The binder covered a surface of the Nocardia antibiotic biosynthesis monooxygenase where helices, loops and strands meet. Much of this surface is nonpolar, with polar side chains and backbone groups among the hydrophobic residues.

Target sequence: MPNIQLSAVIEIRPEFIADFERTVDDLTTAAAAEPGLLEYRIWRDRTDPHRFLILERYLDQQALDTHRALPTVQAFVTALPTWLAISSRAALHTTEEFGTIPLNTAVPTQS

Starting binder, a helical minibinder of 68 residues: NDEDEFFKIFLEFLEERDPEFAKKIEINFSKLREDPDVDDEEVFQILVFVAALVLSVEEFVALMEKLS

Modelled complex:
Amino acid sequence: MPNIQLSAVIEIRPEFIADFERTVDDLTTAAAAEPGLLEYRIWRDRTDPHRFLILERYLDQQALDTHRALPTVQAFVTALPTWLAISSRAALHTTEEFGTIPLNTAVPTQS
Amino acid sequence: NDEDEFFKIFLEFLEERDPEFAKKIEINFSKLREDPDVDDEEVFQILVFVAALVLSVEEFVALMEKLS
Repeated sequence: MPNIQLSAVIEIRPEFIADFERTVDDLTTAAAAEPGLLEYRIWRDRTDPHRFLILERYLDQQALDTHRALPTVQAFVTALPTWLAISSRAALHTTEEFGTIPLNTAVPTQS
Repeated sequence: NDEDEFFKIFLEFLEERDPEFAKKIEINFSKLREDPDVDDEEVFQILVFVAALVLSVEEFVALMEKLS
């Protein structure tokens, strides 16, 4: 059964960065307790403090549905239309998980 | 018009699961559409992005198929 993975590159309007960061800190803290949430990571772009990469990975659709029903997640999604930079585009991708390759046990021989 | 149909179907999916959340989303997008600094194309891009975050994979695929 494939996992569900979401990745998004978003840009946040400068006046809402503090609100955004506070909210995602709360989401990340709460994510540690969610069953079926396998990965929840948010990175800031090294050269643009308003641009972020969000990676989420879920065991299955039920785990994703449970996450999306949380009041903190709903508040975040409700606020996003206000926070997103209008002059930029956000990209969202869904992918099937291929698995992981441990560095100590398998080294890719293809270029 | 295709964008208005997308929004209608999106809200119908949300209302089936959580009518109160769907109402909050509808209100916030209505406010966004009234913002003079935001054009209709930008509103639609934000709408597609939000739909991807809140709909199930099956719902999102079905919605995107109706656009094509």

All structures and binding outcomes here were computed, and none came from an assay. In each round, a script mutated the best binder so far, called the template.

## Round 1: I46K

In this model, I46K appeared to leave the binder better at binding the target. I46, in the binder's third helix, had rested against target P81 and L84. Lysine kept both contacts and added hydrogen bonds to the backbone of those residues, while binder Q45 met target I86. Its hydrocarbon stem plausibly stood in for isoleucine while its amine supplied the polar bonds. K46 entered the template.

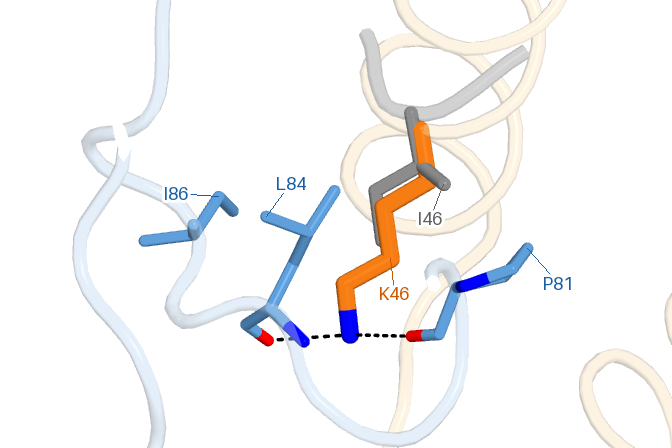
I46K, with the old side chain in gray, the new one in orange, and target P81, L84 and I86 in blue. Dashes in these pictures mark polar contacts in a single prediction; a bond that most other predictions lack is treated as absent in the text.

## Round 2: F21L and F29V

Under F21L and F29V, the predicted interface became weaker. From the binder's second helix, F21 had covered target Q74 and V77, and F29 had covered target P81. Shrinking both rings may have removed too much nonpolar surface, but the variant could not be placed reliably, so its contacts were unknown. The template stood.

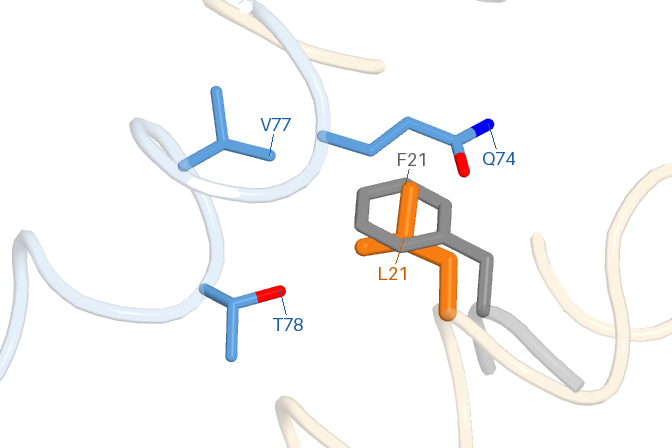
F21L beside target Q74, V77 and T78.

## Round 3: M64V

For the M64V variant, predicted binding persisted essentially unchanged. Neither side chain at this position in the binder's fourth helix made lasting contact with the target, which probably explained the indifference. Methionine was retained.

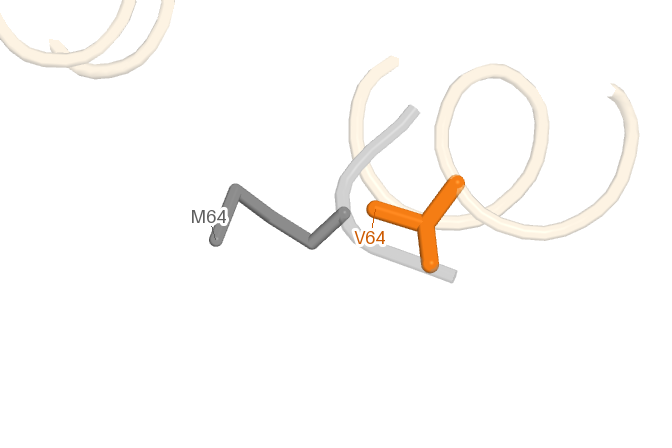
M64V, with the old binder laid onto the new pose and no target residue near enough to draw.

## Round 4: F21L, N28T and V57I

Together, F21L, N28T and V57I appeared to make a better binder in the model. T28 preserved asparagine's hydrogen bond to the backbone of target T78 and shifted its packing from T78 to P81, a dual role suited to threonine's hydroxyl and methyl groups. I57 stayed on target L92 and exchanged target I4 for T94. L21 still touched target Q74, although both it and binder I25 lost target V77. No mutation could be credited alone, and all three were carried forward.

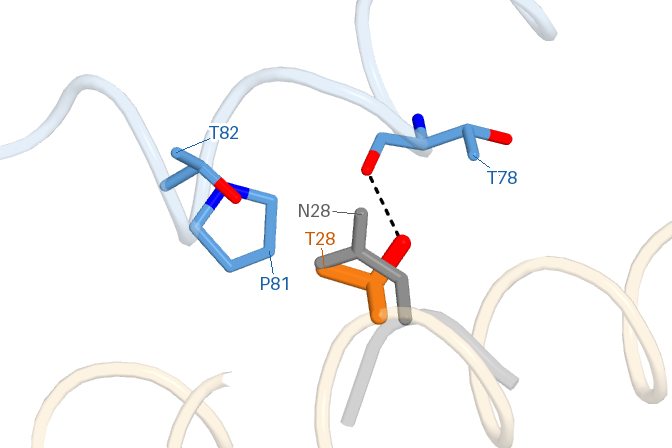
N28T beside target T78, P81 and T82.

## Round 5: K24T, K46W and I57V

With K24T, K46W and I57V, the computed interface became far weaker, and no dependable pose emerged. In the template, K24 had only grazed target T78, I57 had lain against target L92 and T94, and K46 had bonded to the backbone of target P81 and L84. A rigid indole could hardly copy lysine's flexible reach, making K46W a plausible but unproven cause. The set was discarded.

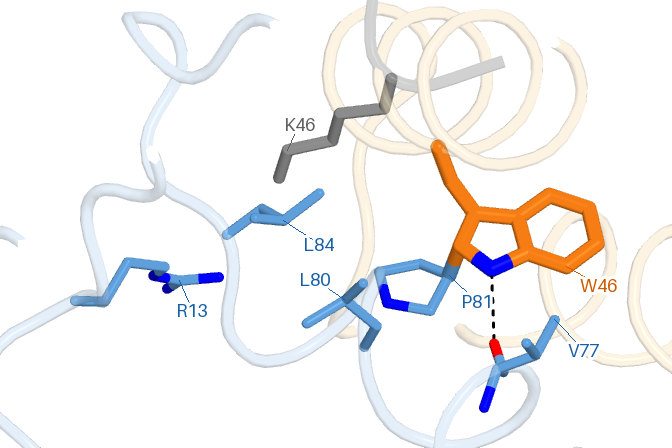
K46W among target R13, V77, L80, P81 and L84.

## Round 6: L21F and F49V

For the variant with L21F and F49V, binding was predicted to improve. The restored F21 regained target V77, and binder I25 settled against target V77 and T78. In the third helix, F49 had spread across target A8, I10, L80, L84 and S88 through A90, whereas valine touched only L84 and S88. Better seating of the second helix may have outweighed that loss, or the large ring may have fitted awkwardly despite its reach. Both mutations joined the template.

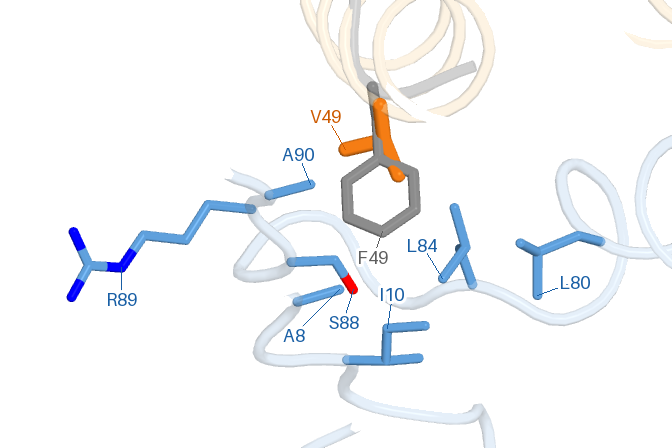
F49V among target A8, I10, L80, L84, S88, R89 and A90.

## Round 7: E42L, Q45A and A52L

In the model, E42L, Q45A and A52L left the binder worse at binding. All lay in its third helix. L42 still touched target I86, and L52 kept the backbone hydrogen bond to target R68. A45 gave up glutamine's glancing contact with target I86, and binder V49 lost target S88. These small shifts did not clearly explain the decline. None of the mutations was kept.

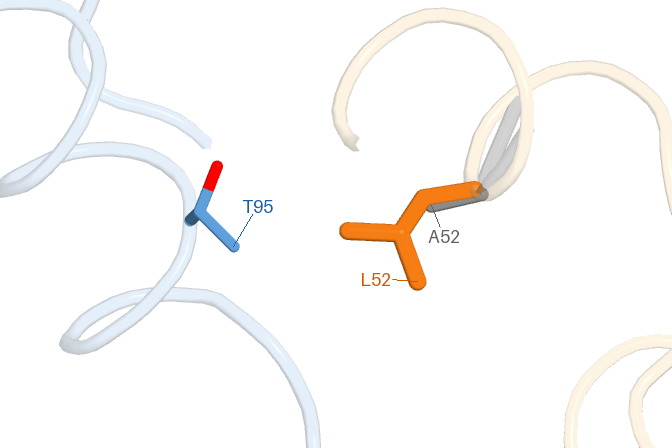
A52L near target T95, with the old binder laid onto the new pose.

## Round 8: V54F and L55F

Under V54F and L55F, the interface was predicted to weaken. Around the end of the binder's third helix, the backbones of A52, L53 and L55 had hydrogen-bonded to target R68. F54 kept target V77 and gained packing and a backbone bond with R68, but binder positions 53 and 55 lost their bonds. Binder R17 also came near the like-charged target R68. The two rings probably disturbed the fit around this arginine, and the template was left alone.

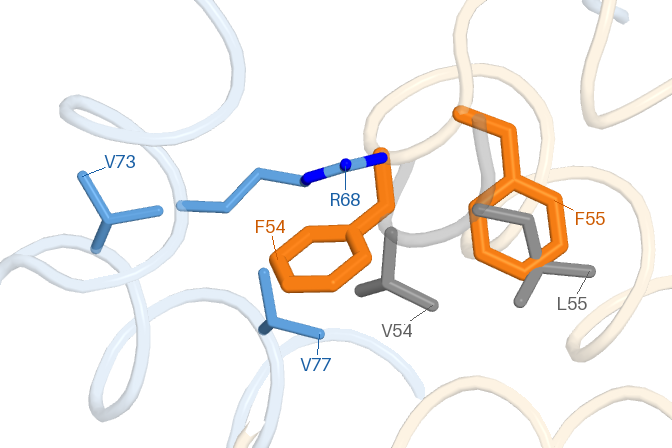
V54F and L55F beside target R68, V73 and V77.

## Round 9: F21Q and A52S

For the F21Q and A52S variant, modelled binding deteriorated. Q21 reached target Q74 but not V77, and binder I25 lost target V77 and T78. S52 touched target L92 but lacked alanine's backbone bond to target R68. Either the thinner nonpolar cover or the missing bond could have been responsible. Neither mutation was adopted.

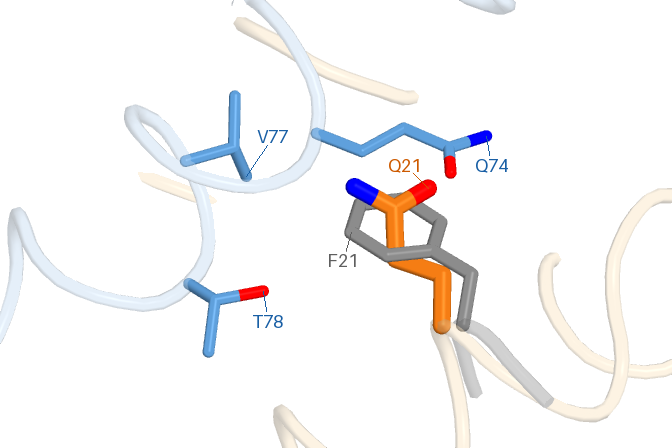
F21Q beside target Q74, V77 and T78.

## Round 10: V49T and V50H

V49T and V50H left the modelled binder far worse at binding. The valines had rested on target L84, S88 and P81. T49 merely brushed target S88, while H50 stayed on target P81, reached target V77 and bonded to its backbone. Binder I25 lost its own contact with that valine. The new bond presumably failed to repay the lost packing and the cost of burying polar groups. Both valines stayed in the template.

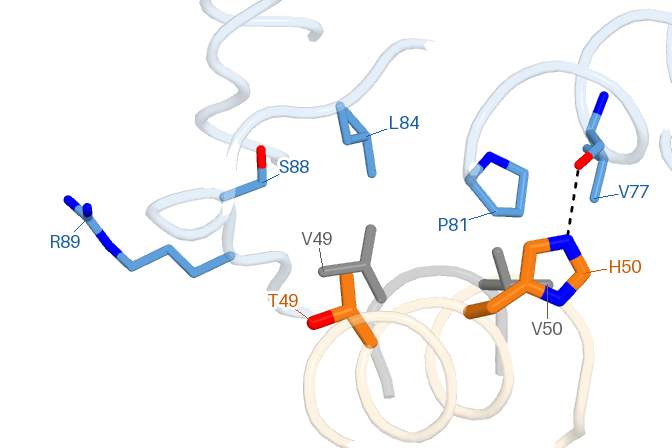
V49T and V50H beside target V77, P81, L84, S88 and R89.

## Round 11: F21Y, L53F and F60W

With F21Y, L53F and F60W, the computed interface became stronger. L53 had packed only against target L6, but phenylalanine extended to target A8, I54, V77 and L80 while keeping the backbone bond to target R68. Binder V54 also bonded to that arginine, and binder V49 reached target R89. Y21 kept target Q74, but both it and binder V54 lost target V77. W60 made no stable target contact. Filling the nonpolar space between the target's strands and helix offered the likeliest explanation, though L53F was not tested alone. All three were carried forward.

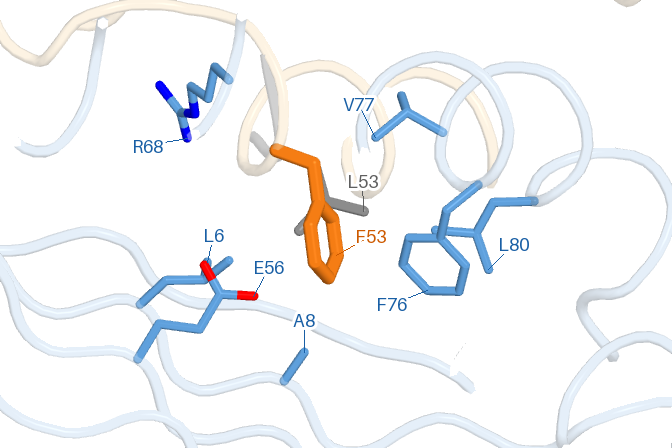
L53F among target L6, A8, E56, R68, F76, V77 and L80.

## Round 12: Y21F, I25V and T28N

For the variant with Y21F, I25V and T28N, predicted binding deteriorated sharply. F21 gained target V77 as binder F53 lost it. V25 gave up isoleucine's light touch on target V77 and T78, and N28 kept the bond to the backbone of target T78 without packing against P81. The hydrogen bond alone was apparently no substitute for nonpolar contact along the second helix. The template was retained.

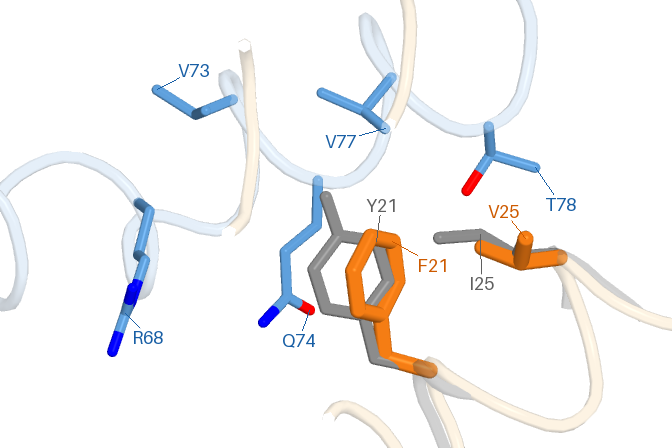
Y21F and I25V near target R68, V73, Q74, V77 and T78.

## Round 13: Y21F, K24P and E34S

In this model, Y21F, K24P and E34S appeared to make a poorer binder. F21 again picked up target V77 while binder F53 lost it. P24 skimmed target T78 as lysine had, and binder position 34 had no persistent target contact in either form. The contacts explained little, but proline lacks a backbone amide hydrogen and may have strained the second helix. The variant was dropped.

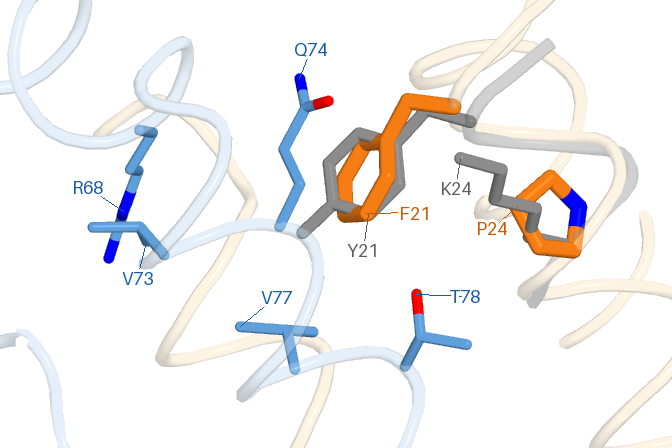
Y21F and K24P near target R68, V73, Q74, V77 and T78.

## Round 14: F10L, R17K and Y21F

Under F10L, R17K and Y21F, the predicted interface became neither stronger nor weaker. Positions 10 and 17, in the binder's first helix, had no regular contact with the target before or after. F21 added target V77, and binder V54 lost its backbone bond to target R68. The tyrosine hydroxyl therefore seemed dispensable, unless the other mutations masked its loss. The template did not change.

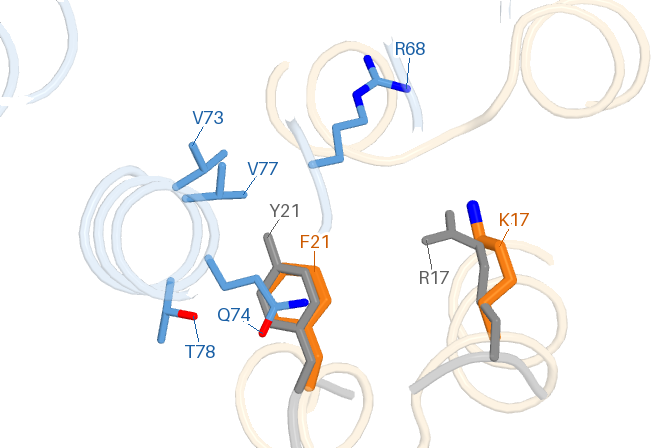
Y21F and R17K near target R68, V73, Q74, V77 and T78.

## Round 15: D18G, L32N and F53Y

For the D18G, L32N and F53Y variant, binding was expected to deteriorate. Glycine removed a hydrogen bond from a binder loop to target Q74, and N32 kept only a trace of leucine's contact with target P81. Y53 held most of phenylalanine's contacts, trading target I54 for F76, but brought a hydroxyl into largely nonpolar surroundings. Any of these could have contributed, and none was kept.

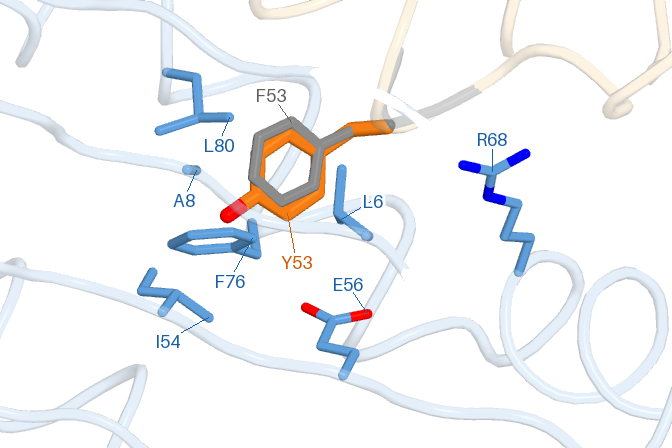
F53Y among target L6, A8, I54, E56, R68, F76 and L80.

## Round 16: I25V and T28N

In the model, I25V and T28N left the binder far worse at binding. As in round 12, V25 fell out of contact, and N28 bonded to target T78 while losing P81. Binder V54 also exchanged its bond to target R68 for contact with V77. The pair thus sufficed for a large predicted loss without Y21F, although their separate shares remained unknown. The template kept I25 and T28.

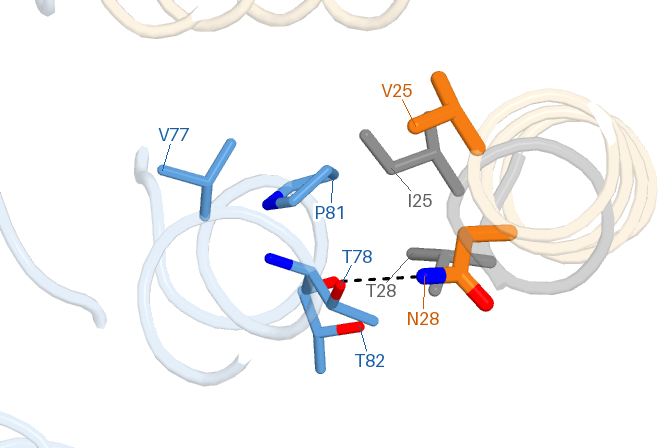
T28N and I25V beside target V77, T78, P81 and T82.

## Round 17: Y21F and K24P

With Y21F and K24P, the modelled interface became weaker. This happened even though binder F21 and V54 gained target V77 and binder I25 gained target T78. The decline seen in round 13 therefore did not require E34S. Since Y21F had been tolerated in round 14, proline within the helix was the more likely cause. Neither mutation was carried forward.

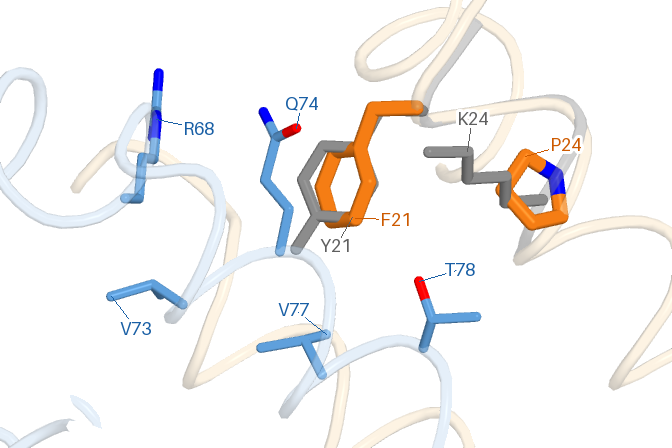
Y21F and K24P beside target Q74, V77 and T78.

## Round 18: F29N, E42L and K46R

For the variant with F29N, E42L and K46R, computed binding deteriorated greatly. N29 lost the ring's contact with target P81. R46 kept the bonds to the backbone of target P81 and L84 but packed only against L84, while L42 stayed on target I86. Binder D18 and T28 lost their hydrogen bonds to the target, and binder Y21 and K24 formed new ones. Losing the original packing around target P81 may have let the second helix shift. The template stood.

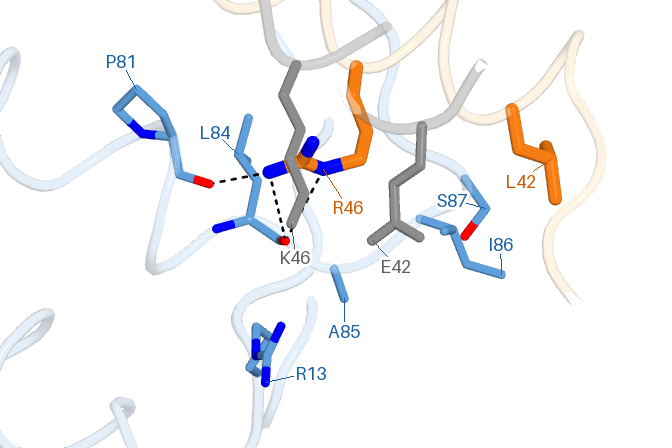
K46R and E42L near target R13, P81, L84, A85, I86 and S87.

## What the predictions favored

The best design was the template from round 11, predicted to bind far better than the starting binder and modelled with a confident interface. It carried F21Y, N28T, I46K, F49V, L53F, V57I and F60W.

Final sequence: NDEDEFFKIFLEFLEERDPEYAKKIEITFSKLREDPDVDDEEVFQKLVVVAAFVLSIEEWVALMEKLS

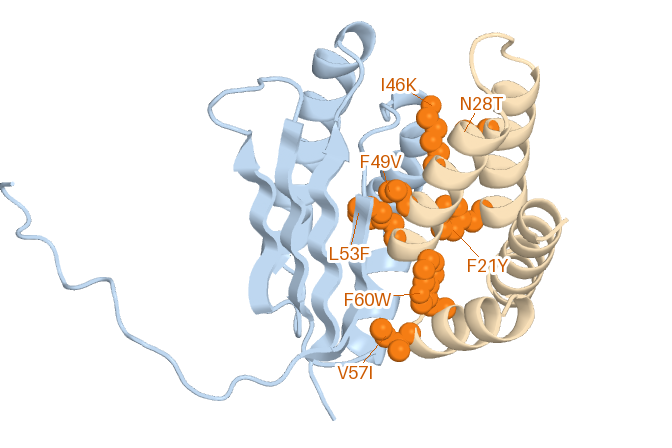
The whole final complex, with the target in pale blue, the binder in pale orange and side chains that differ from the start as orange spheres.

The predictions favored a nonpolar center, with binder F53 reaching target L6, A8, I54, V77 and L80, and compact valines at binder positions 49 and 50. Binder F29, L32 and V50 gathered around target P81, joined by T28 and K46, whose side chains combined packing with hydrogen bonds to the target backbone. Of the retained mutations, only I46K showed its predicted benefit in isolation.

At the edges, the favored design placed an aromatic residue at binder position 21 and a hydrogen-bonding D18 against target Q74, and laid binder I57 on the target strands near L92. The backbone of binder residues 52 to 55 engaged target R68.

The changes to avoid were inferred from grouped mutations. The predictions disfavored polar replacements at the binder's nonpolar contacts, smaller side chains at positions 25 and 29, tryptophan or arginine at 46, proline within the second helix, and paired bulky rings at 54 and 55, where the binder's backbone met target R68.